# A nanobody against a MarR-type helix-turn-helix protein

The starting design is a 115-residue nanobody (VHH) that has no well-defined position on its target, an HTH marR-type domain-containing protein. All structures and binding effects here, however plausible, are computed rather than measured.

Target sequence: MDFLLFYDSKKKGDTMTYLEKWFDFNRRQKEIESLLEETIAQQSEQSLTLKEFYLLYYLDLAEEKSLRQIDLPDKLHLSPSAVSRMVARLEAKNCGLLSRMCCHQDRRSSFICLTNDGQKTLASLQKTVEESLEAGLDFLI

Starting nanobody: QVQLQESGGGLVQAGGSLRLSCAVSGIIASDAFKYWYRQAPGKQRELVAIIFRVGITLYADSAKGRFTISRDNTKNTVYLQMDNLKPEDTAVYYCNASKKGKHYWGQGTQVTVSS

The predicted pose of the binder on its target:
């Protein structure tokens, strides 16, 4: 690989190698994710993480606003133990954003559902996230 | 009525520094996203830096490592510290604030960097 030749052609500003474009895209993506993480944490009383916001969002999109817990590790790109701790935190009495007691009152059910408080919290956070993305995505074009 | 007023522009030699200020009135600056844009002669206006309500900052590639956006909420003021200036930084610099999808512009301040 002739790295120095690529450096010389890059001196014209808008001419970047595809690898440089890829690294630049990843950097910008990480910057936007950091912005969202901070925004969500500061704008929620529960100091939610970005992954917790994604869980609420996925539940809201799902039929009957519920998903099986076993399906969450893949959706969230988290270990099963990390998901279990996240669900426990969000279900706890002092948080109450989701519940295992969906539709059927069956405590042996593996389903997790979004509560009314969870829907209200999601709606408020989603508005703030949209504002931040609108501003931040101007850099991505 | 919302008003933004830039100041601090001027003539400086390459390698020098300037600090631009943007006084904001008519809105609480901490509730708005704040931007610095610039427009060189014959070029399109480009985004230079943004500071979000939560304090996170983003910069254009041309500004990274040399420019710093900041704010002082007690003075309702936004700043752009510009270090290691280059002739390519010569432009009119505009302050912009955004709240609830509305954008408010200042009149601009000229920055001229001599070689």
């Amino acid at each position: 690989m002739d790295f120095l030749l690529f450096y010389d052609s890059k001196k014209k500003g808008d001419t970047m190698t595809y690898l440089e474009k890829w690294f630049d895209f990843n950097r910008r993506q990480k910057e936007i994710e950091s912005l969202l993480e901070e925004t969500i944490a500061q704008q929620s009383e529960q100091s939610l993480t970005l992954k917790e916001f994604y869980l609420l969002y996925y539940l809201d999109l799902a039929e009957e606003k519920s998903l099986r817990q076993i399906d969450l590790p893949d959706k969230l790109h988290l270990s099963p133990s990390a998901v279990s701790r996240m669900v426990a935190r969000l279900e706890a009495k002092n948080c109450g954003l989701l519940s295992r007691m969906c539709c059927h009152q069956d405590r042996r059910s593996s389903f997790i559902c979004l509560t009314n408080d969870g829907q209200k919290t999601l709606a408020s956070l989603q508005k703030t996230v949209e504002e931040s993305l609108e501003a931040g995505l101007d850099f991505l074009i | 009525q919302v008003q933004l007023q830039e100041s601090g522009g001027g003539l400086v030699q390459a390698g020098g520094s300037l600090r631009l200020s943007c006084a904001v009135s008519g809105i609480i600056a901490s509730d708005a996203f704040k931007y610095w844009y610039r427009q060189a002669p014959g070029k399109q206006r480009e985004l230079v830096a943004i500071i979000f309500r939560v304090g996170i900052t983003l910069y254009a590639d041309s500004a990274k490592g040399r420019f710093t956006i900041s704010r002082d909420n007690t003075k309702n003021t936004v700043y752009l510290q510009m270090d290691n200036l280059k002739p390519e930084d010569t432009a009119v610099y505009y302050c912009n604030a955004s709240k609830k999808g509305k954008h408010y512009w200042g009149q601009g301040t000229q920055v001229t960097v001599s070689s």

Numbering runs sequentially along each chain, not by an antibody convention. Mutations are always in the binder, and each mutant is made from and compared with the incumbent, the best design so far.

## Phe33→Leu/Val54→Ile/Tyr59→Trp

This mutant trims an aromatic side chain in CDR1 and enlarges two in CDR2, none with known partners. It is thought to leave the binder less able to bind. Its placement also stays uncertain, so contacts offer no explanation.

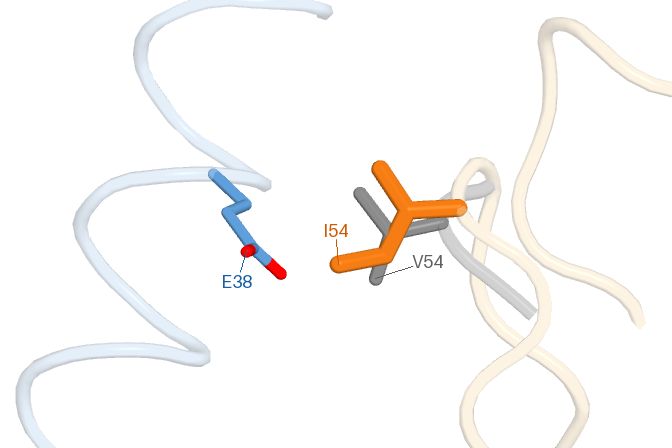
Val54→Ile near target Glu38, with the old binder laid onto the new pose (old side chain gray, new orange, target residues blue). The close-ups each come from a single predicted structure, whose polar contacts are dashed; the text goes by what most predictions agree on, which may be fewer bonds.

## Phe33→Ile/Phe52→Tyr/Ile56→Pro

Again starting without defined contacts, CDR1 trades a ring for a branched chain, while CDR2 gains a hydroxyl and a proline. The predicted association is disfavored relative to the incumbent. No reliable pose emerges, and the three effects cannot be separated.

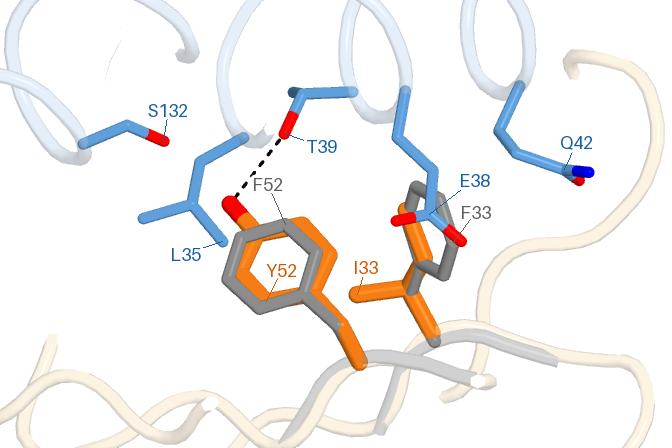
Phe52→Tyr and Phe33→Ile near target Leu35, Glu38 and Ser132, with the old binder laid onto the new pose.

## Tyr35→Phe/Ile50→Tyr/Ile56→Val

These mutations remove a hydroxyl from CDR1 and add a ring and shorten a side chain in CDR2, at positions with no established partners. The sequence is predicted to bind more loosely, with no dependable interface to show why.

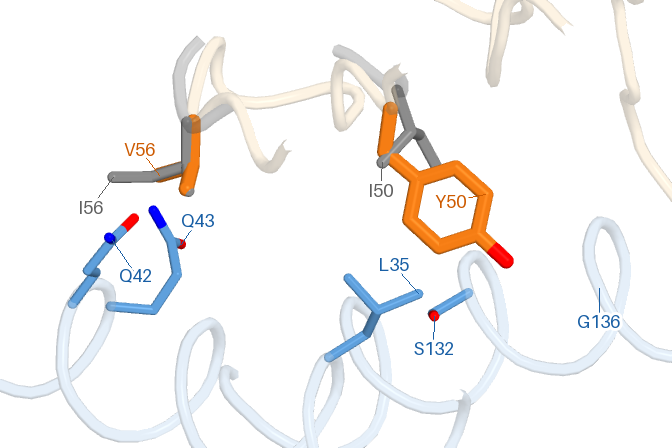
Ile50→Tyr and Ile56→Val near target Leu35, Gln42 and Gly136, with the old binder laid onto the new pose.

## Phe52→Trp

Here Phe52, its contacts still unknown, alone becomes a larger aromatic. Binding is computed to be weaker. The extra ring surface does not settle the nanobody on the target.

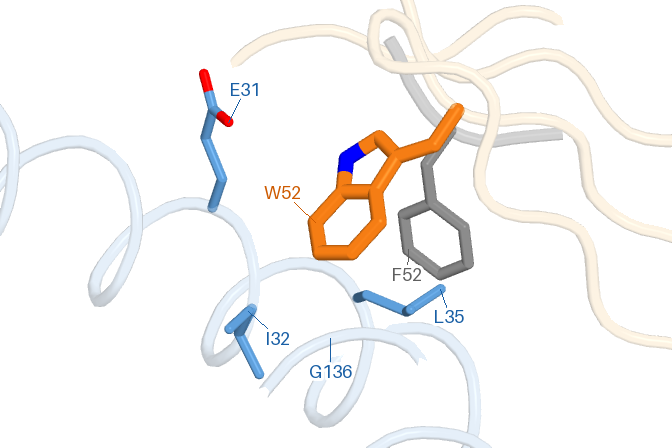
Phe52→Trp near target Glu31, Leu35 and Gly136, with the old binder laid onto the new pose.

## Val54→Ile/Ile56→Leu

Two conservative changes reshape aliphatic CDR2 residues that have no assigned contacts. The variant is thought to be less able to bind, for reasons its unresolved pose cannot reveal. The starting design remains the incumbent.

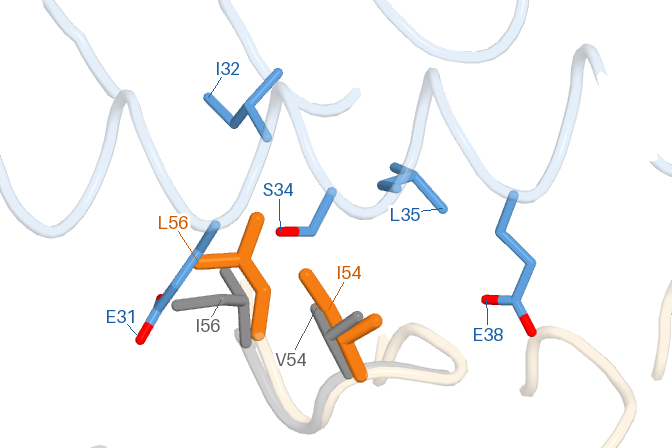
Val54→Ile and Ile56→Leu near target Leu35 and Glu38, with the old binder laid onto the new pose.

## Leu58→Phe/Lys100→Asn

CDR2 gains an aromatic ring and CDR3 loses a positive charge, both where no partners are defined. The predicted association is favored, and this mutant becomes the incumbent.

A credible pose now appears. Phe58 lies against target Glu31, Ile32, Leu35, Gly136, Phe139 and Leu140, a largely nonpolar patch formed by two segments distant in sequence. Asn100 makes a backbone hydrogen bond with target Glu131. Covering the patch plausibly anchors the binder, although neither mutation is tested alone.

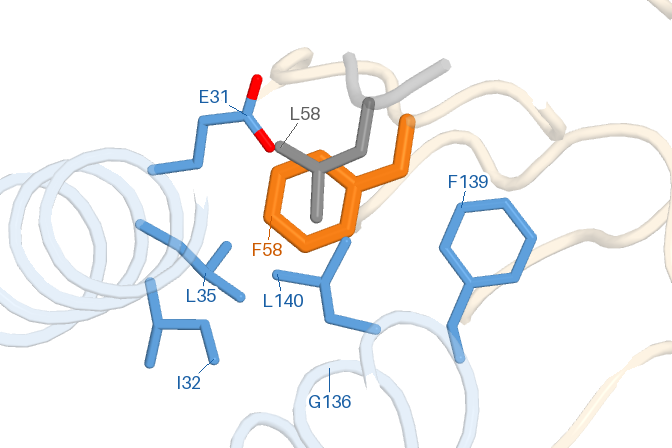
Leu58→Phe beside target Ile32, Leu35, Phe139 and Leu140.

## Phe58→Leu/Tyr59→Asn/Asn100→Ile

Phe58 covers the nonpolar patch, Tyr59 grazes target Phe139, and Asn100 bonds with target Glu131. With all three replaced, the sequence is predicted to bind more loosely, and the pose becomes uncertain again. This fits an anchoring role for position 58 that leucine fills poorly, but the other mutations may contribute.

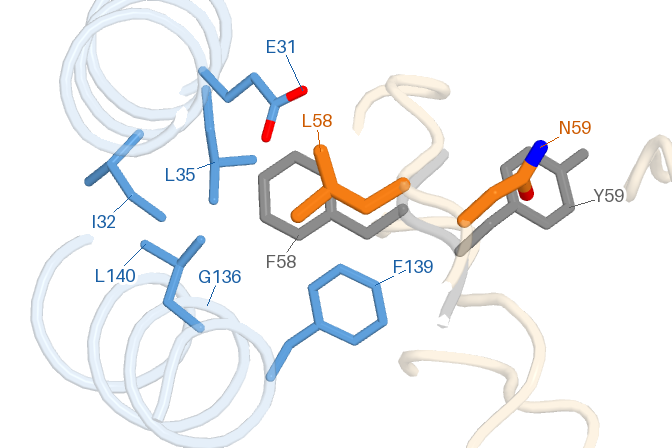
Phe58→Leu and Tyr59→Asn with target Glu31, Leu35 and Phe139.

## Phe33→His/Phe58→Met/Gly101→Arg

Phe33 rests against target Glu131, Ser132 and Ala135, Phe58 occupies the patch, and Gly101 brushes target Glu131 and Glu134. The triple mutant is computed to bind more strongly and is carried forward.

Arg101 forms salt bridges with target Glu130 and Glu134. Met58 retains Glu31, Leu35, Phe139 and Leu140, whereas His33 only skims the former partners of Phe33. Elsewhere, Phe52 reaches target Gly136 and Val54 gains a backbone hydrogen bond with Gln42, while the Ile50 contact with Ala135 and the Asn100 bond are lost. Charge complementarity with the acidic helix may explain the gain, though no mutation is isolated.

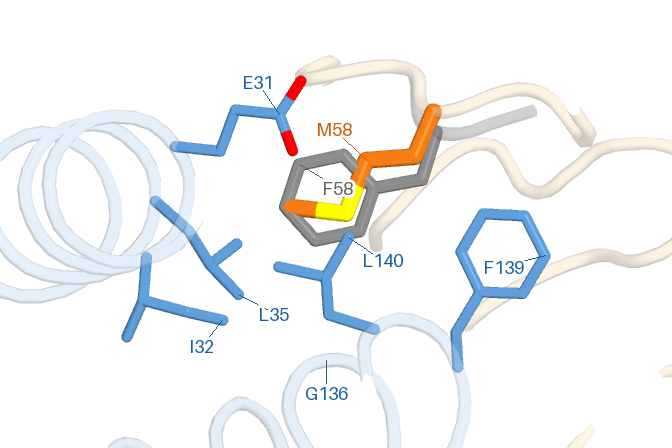
Phe58→Met beside target Glu31, Leu35, Phe139 and Leu140.

## Phe52→Tyr

Phe52 sits against target Leu35, Ala135 and Gly136. Adding a hydroxyl is thought to leave the binder less able to bind. Tyr52 keeps Leu35 and Ala135, reaches Ser132 and hydrogen-bonds to the Gly136 backbone, but the bond between Val54 and target Gln42 disappears. In this setting, accommodating the hydroxyl may cost more than its new bond returns.

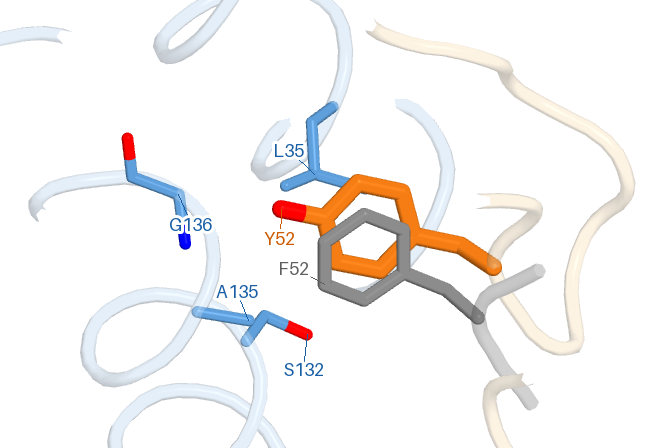
Phe52→Tyr among target Leu35, Ser132, Ala135 and Gly136.

## Phe52→Trp in the Met58 background

The same phenylalanine, between target Leu35, Ala135 and Gly136, is now enlarged. The predicted association is disfavored, and the binder loses its defined position. Tryptophan has fared worse here in two backgrounds, suggesting that its double ring is too bulky.

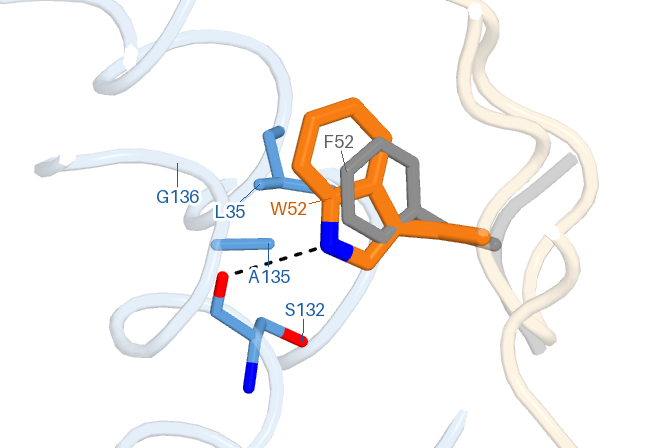
Phe52→Trp with target Leu35, Ser132, Ala135 and Gly136.

## Met58→Trp

Met58 nestles against target Glu31, Leu35, Phe139 and Leu140. The sequence containing tryptophan is predicted to bind more loosely and cannot be placed reliably. The patch accepts phenylalanine or flexible methionine, but probably not so broad and rigid a group.

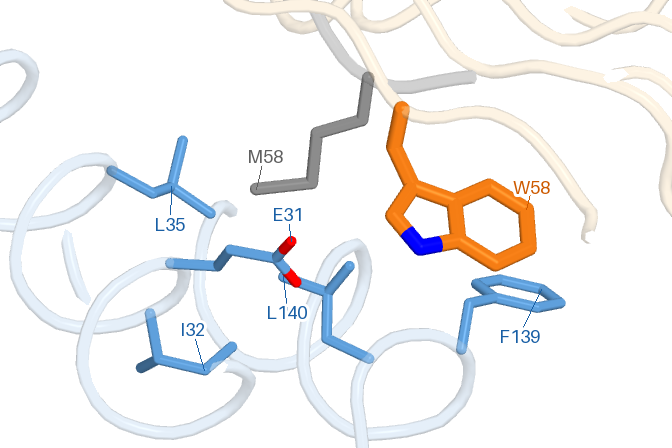
Met58→Trp with target Ile32, Leu35, Phe139 and Leu140.

## Tyr35→Pro

Tyr35, at the end of CDR1, makes only glancing contact with target Ala135. The proline mutant is computed to bind more strongly and becomes the incumbent.

Pro35 has no lasting contact of its own. Instead, His33 settles against target Ser132 and Ala135, and framework Leu47 meets Asp138. Met58 gives up target Leu35, and Arg101 loses its salt bridge with Glu134. The benefit appears indirect: removing a bulky ring, or constraining the backbone, may let neighboring residues approach the helix.

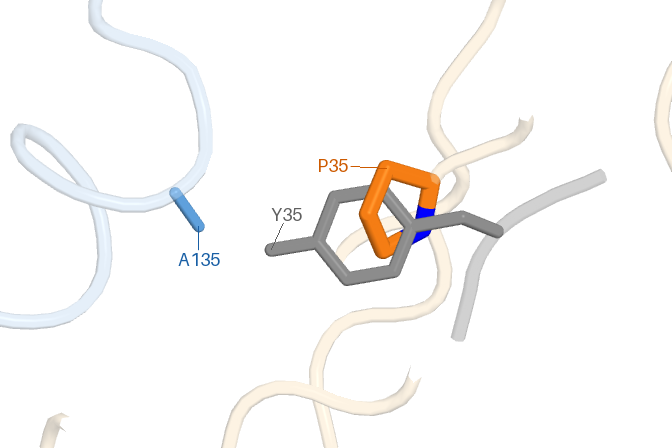
Tyr35→Pro near target Ala135.

## Arg53→Ile/Met58→Glu/Arg101→Ser

Arg53 lightly contacts target Gln43, Thr128 and Glu131; Met58 now lies against Arg28, Glu31 and Phe139; and Arg101 brushes Glu131 and Glu134. The variant is thought to be far less able to bind, and no clear pose survives.

Together the mutations remove two positive charges and add a negative one opposite an acidic surface. Glu58 would also bring a carboxylate toward target Glu31 and Phe139. Repulsion and lost nonpolar contact are both plausible, but their shares are unknown.

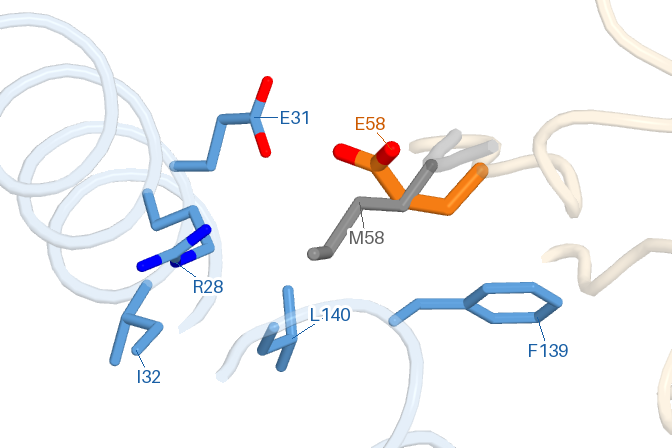
Met58→Glu with target Arg28, Glu31 and Phe139.

## Tyr59→Phe

Tyr59 makes a backbone hydrogen bond with target Arg28. Without its hydroxyl, the predicted association is on par with the incumbent, which stays. Phe59 keeps the bond, so the hydroxyl appears dispensable.

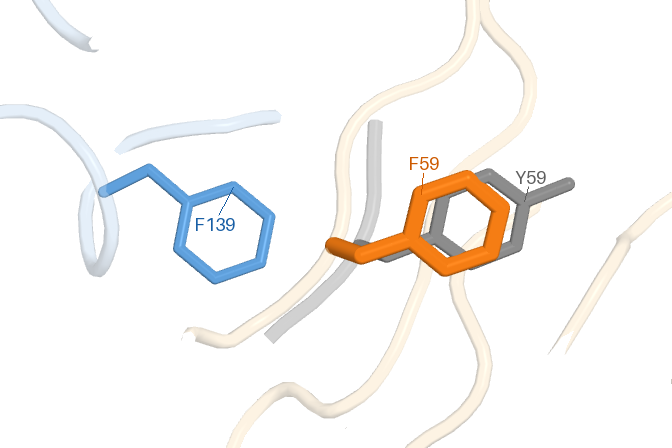
Tyr59→Phe near target Phe139.

## Phe52→Tyr in the Pro35 background

Phe52 still contacts target Leu35, Ala135 and Gly136. This time the sequence containing tyrosine is predicted to bind more tightly, and it is carried forward.

Tyr52 lies against Leu35 and Ser132, without the earlier bond to Gly136. Leu47 gains contact with target Gly136 and a backbone hydrogen bond with Asp138, while His103 in CDR3 meets Glu134. Only Pro35 distinguishes this mutant from the previous one with Phe52→Tyr alone, so replacing Tyr35 probably allows the ring a more comfortable position.

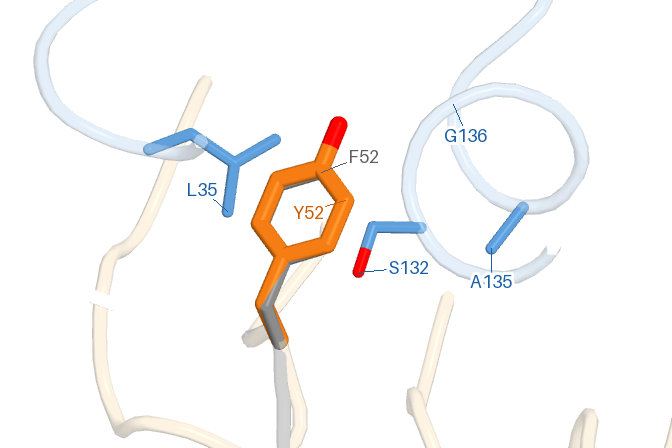
Phe52→Tyr among target Leu35, Ser132, Ala135 and Gly136.

## Asn100→His

Asn100 sits in marginal contact with target Lys127 and Glu131. The histidine mutant is computed to bind about as strongly as the incumbent and is not adopted. His100 hydrogen-bonds to Glu131, but at the interface rim such a bond may simply replace one with water.

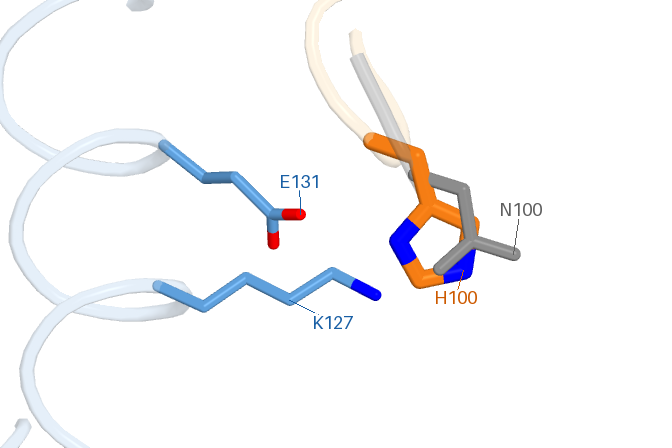
Asn100→His near target Lys127 and Glu131.

## The resulting design

The best design carries Phe33→His/Tyr35→Pro/Phe52→Tyr/Leu58→Met/Lys100→Asn/Gly101→Arg. It is predicted to bind far better than the start, with moderate confidence in its interface.

Final nanobody: QVQLQESGGGLVQAGGSLRLSCAVSGIIASDAHKPWYRQAPGKQRELVAIIYRVGITMYADSAKGRFTISRDNTKNTVYLQMDNLKPEDTAVYYCNASKNRKHYWGQGTQVTVSS

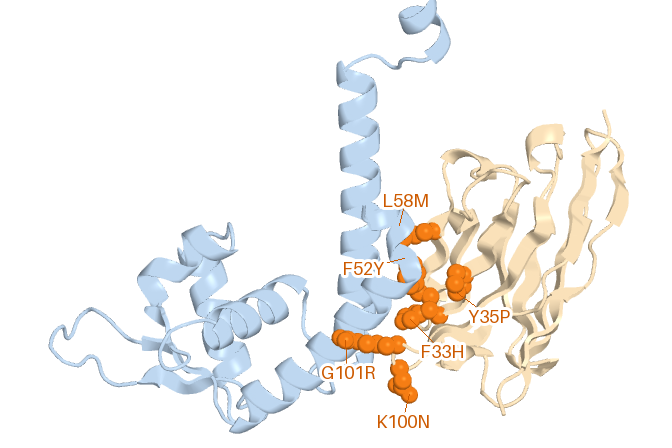
The whole final complex, with the target pale blue, the binder pale orange and side chains that differ from the start as orange spheres.

## What this target wants

The predictions favor a binder that spans two helical stretches of the target, Asp24 to Gln43 and Lys127 to Phe139, chiefly through CDR2 and the adjacent framework. Target Phe139 is surrounded by binder Leu47, Ile50, Met58 and Ala60, and target Leu35 by Tyr52, Ile56 and Met58. Position 58 is best served by methionine or phenylalanine. Position 52 suits a single aromatic ring, with tyrosine preferred once position 35 is proline. That pairing accompanies close contact of His33 with target Ser132 and Ala135.

Polar contacts line the edges. Binder Arg53 and His103 hydrogen-bond to target Gln43 and Glu134, while Leu47, Val54 and Tyr59 make backbone bonds with Asp138, Gln42 and Arg28. Binder Asp61 and Lys64 form salt bridges with target Arg28 and Glu31, though they also lie near like-charged Asp24 and Arg27; neither is varied here.

The predictions argue against tryptophan at 52 or 58, and strongly against combining an acid at 58 with the loss of Arg53 and Arg101. They give little reward for an added hydrogen bond unless the surrounding fit also improves.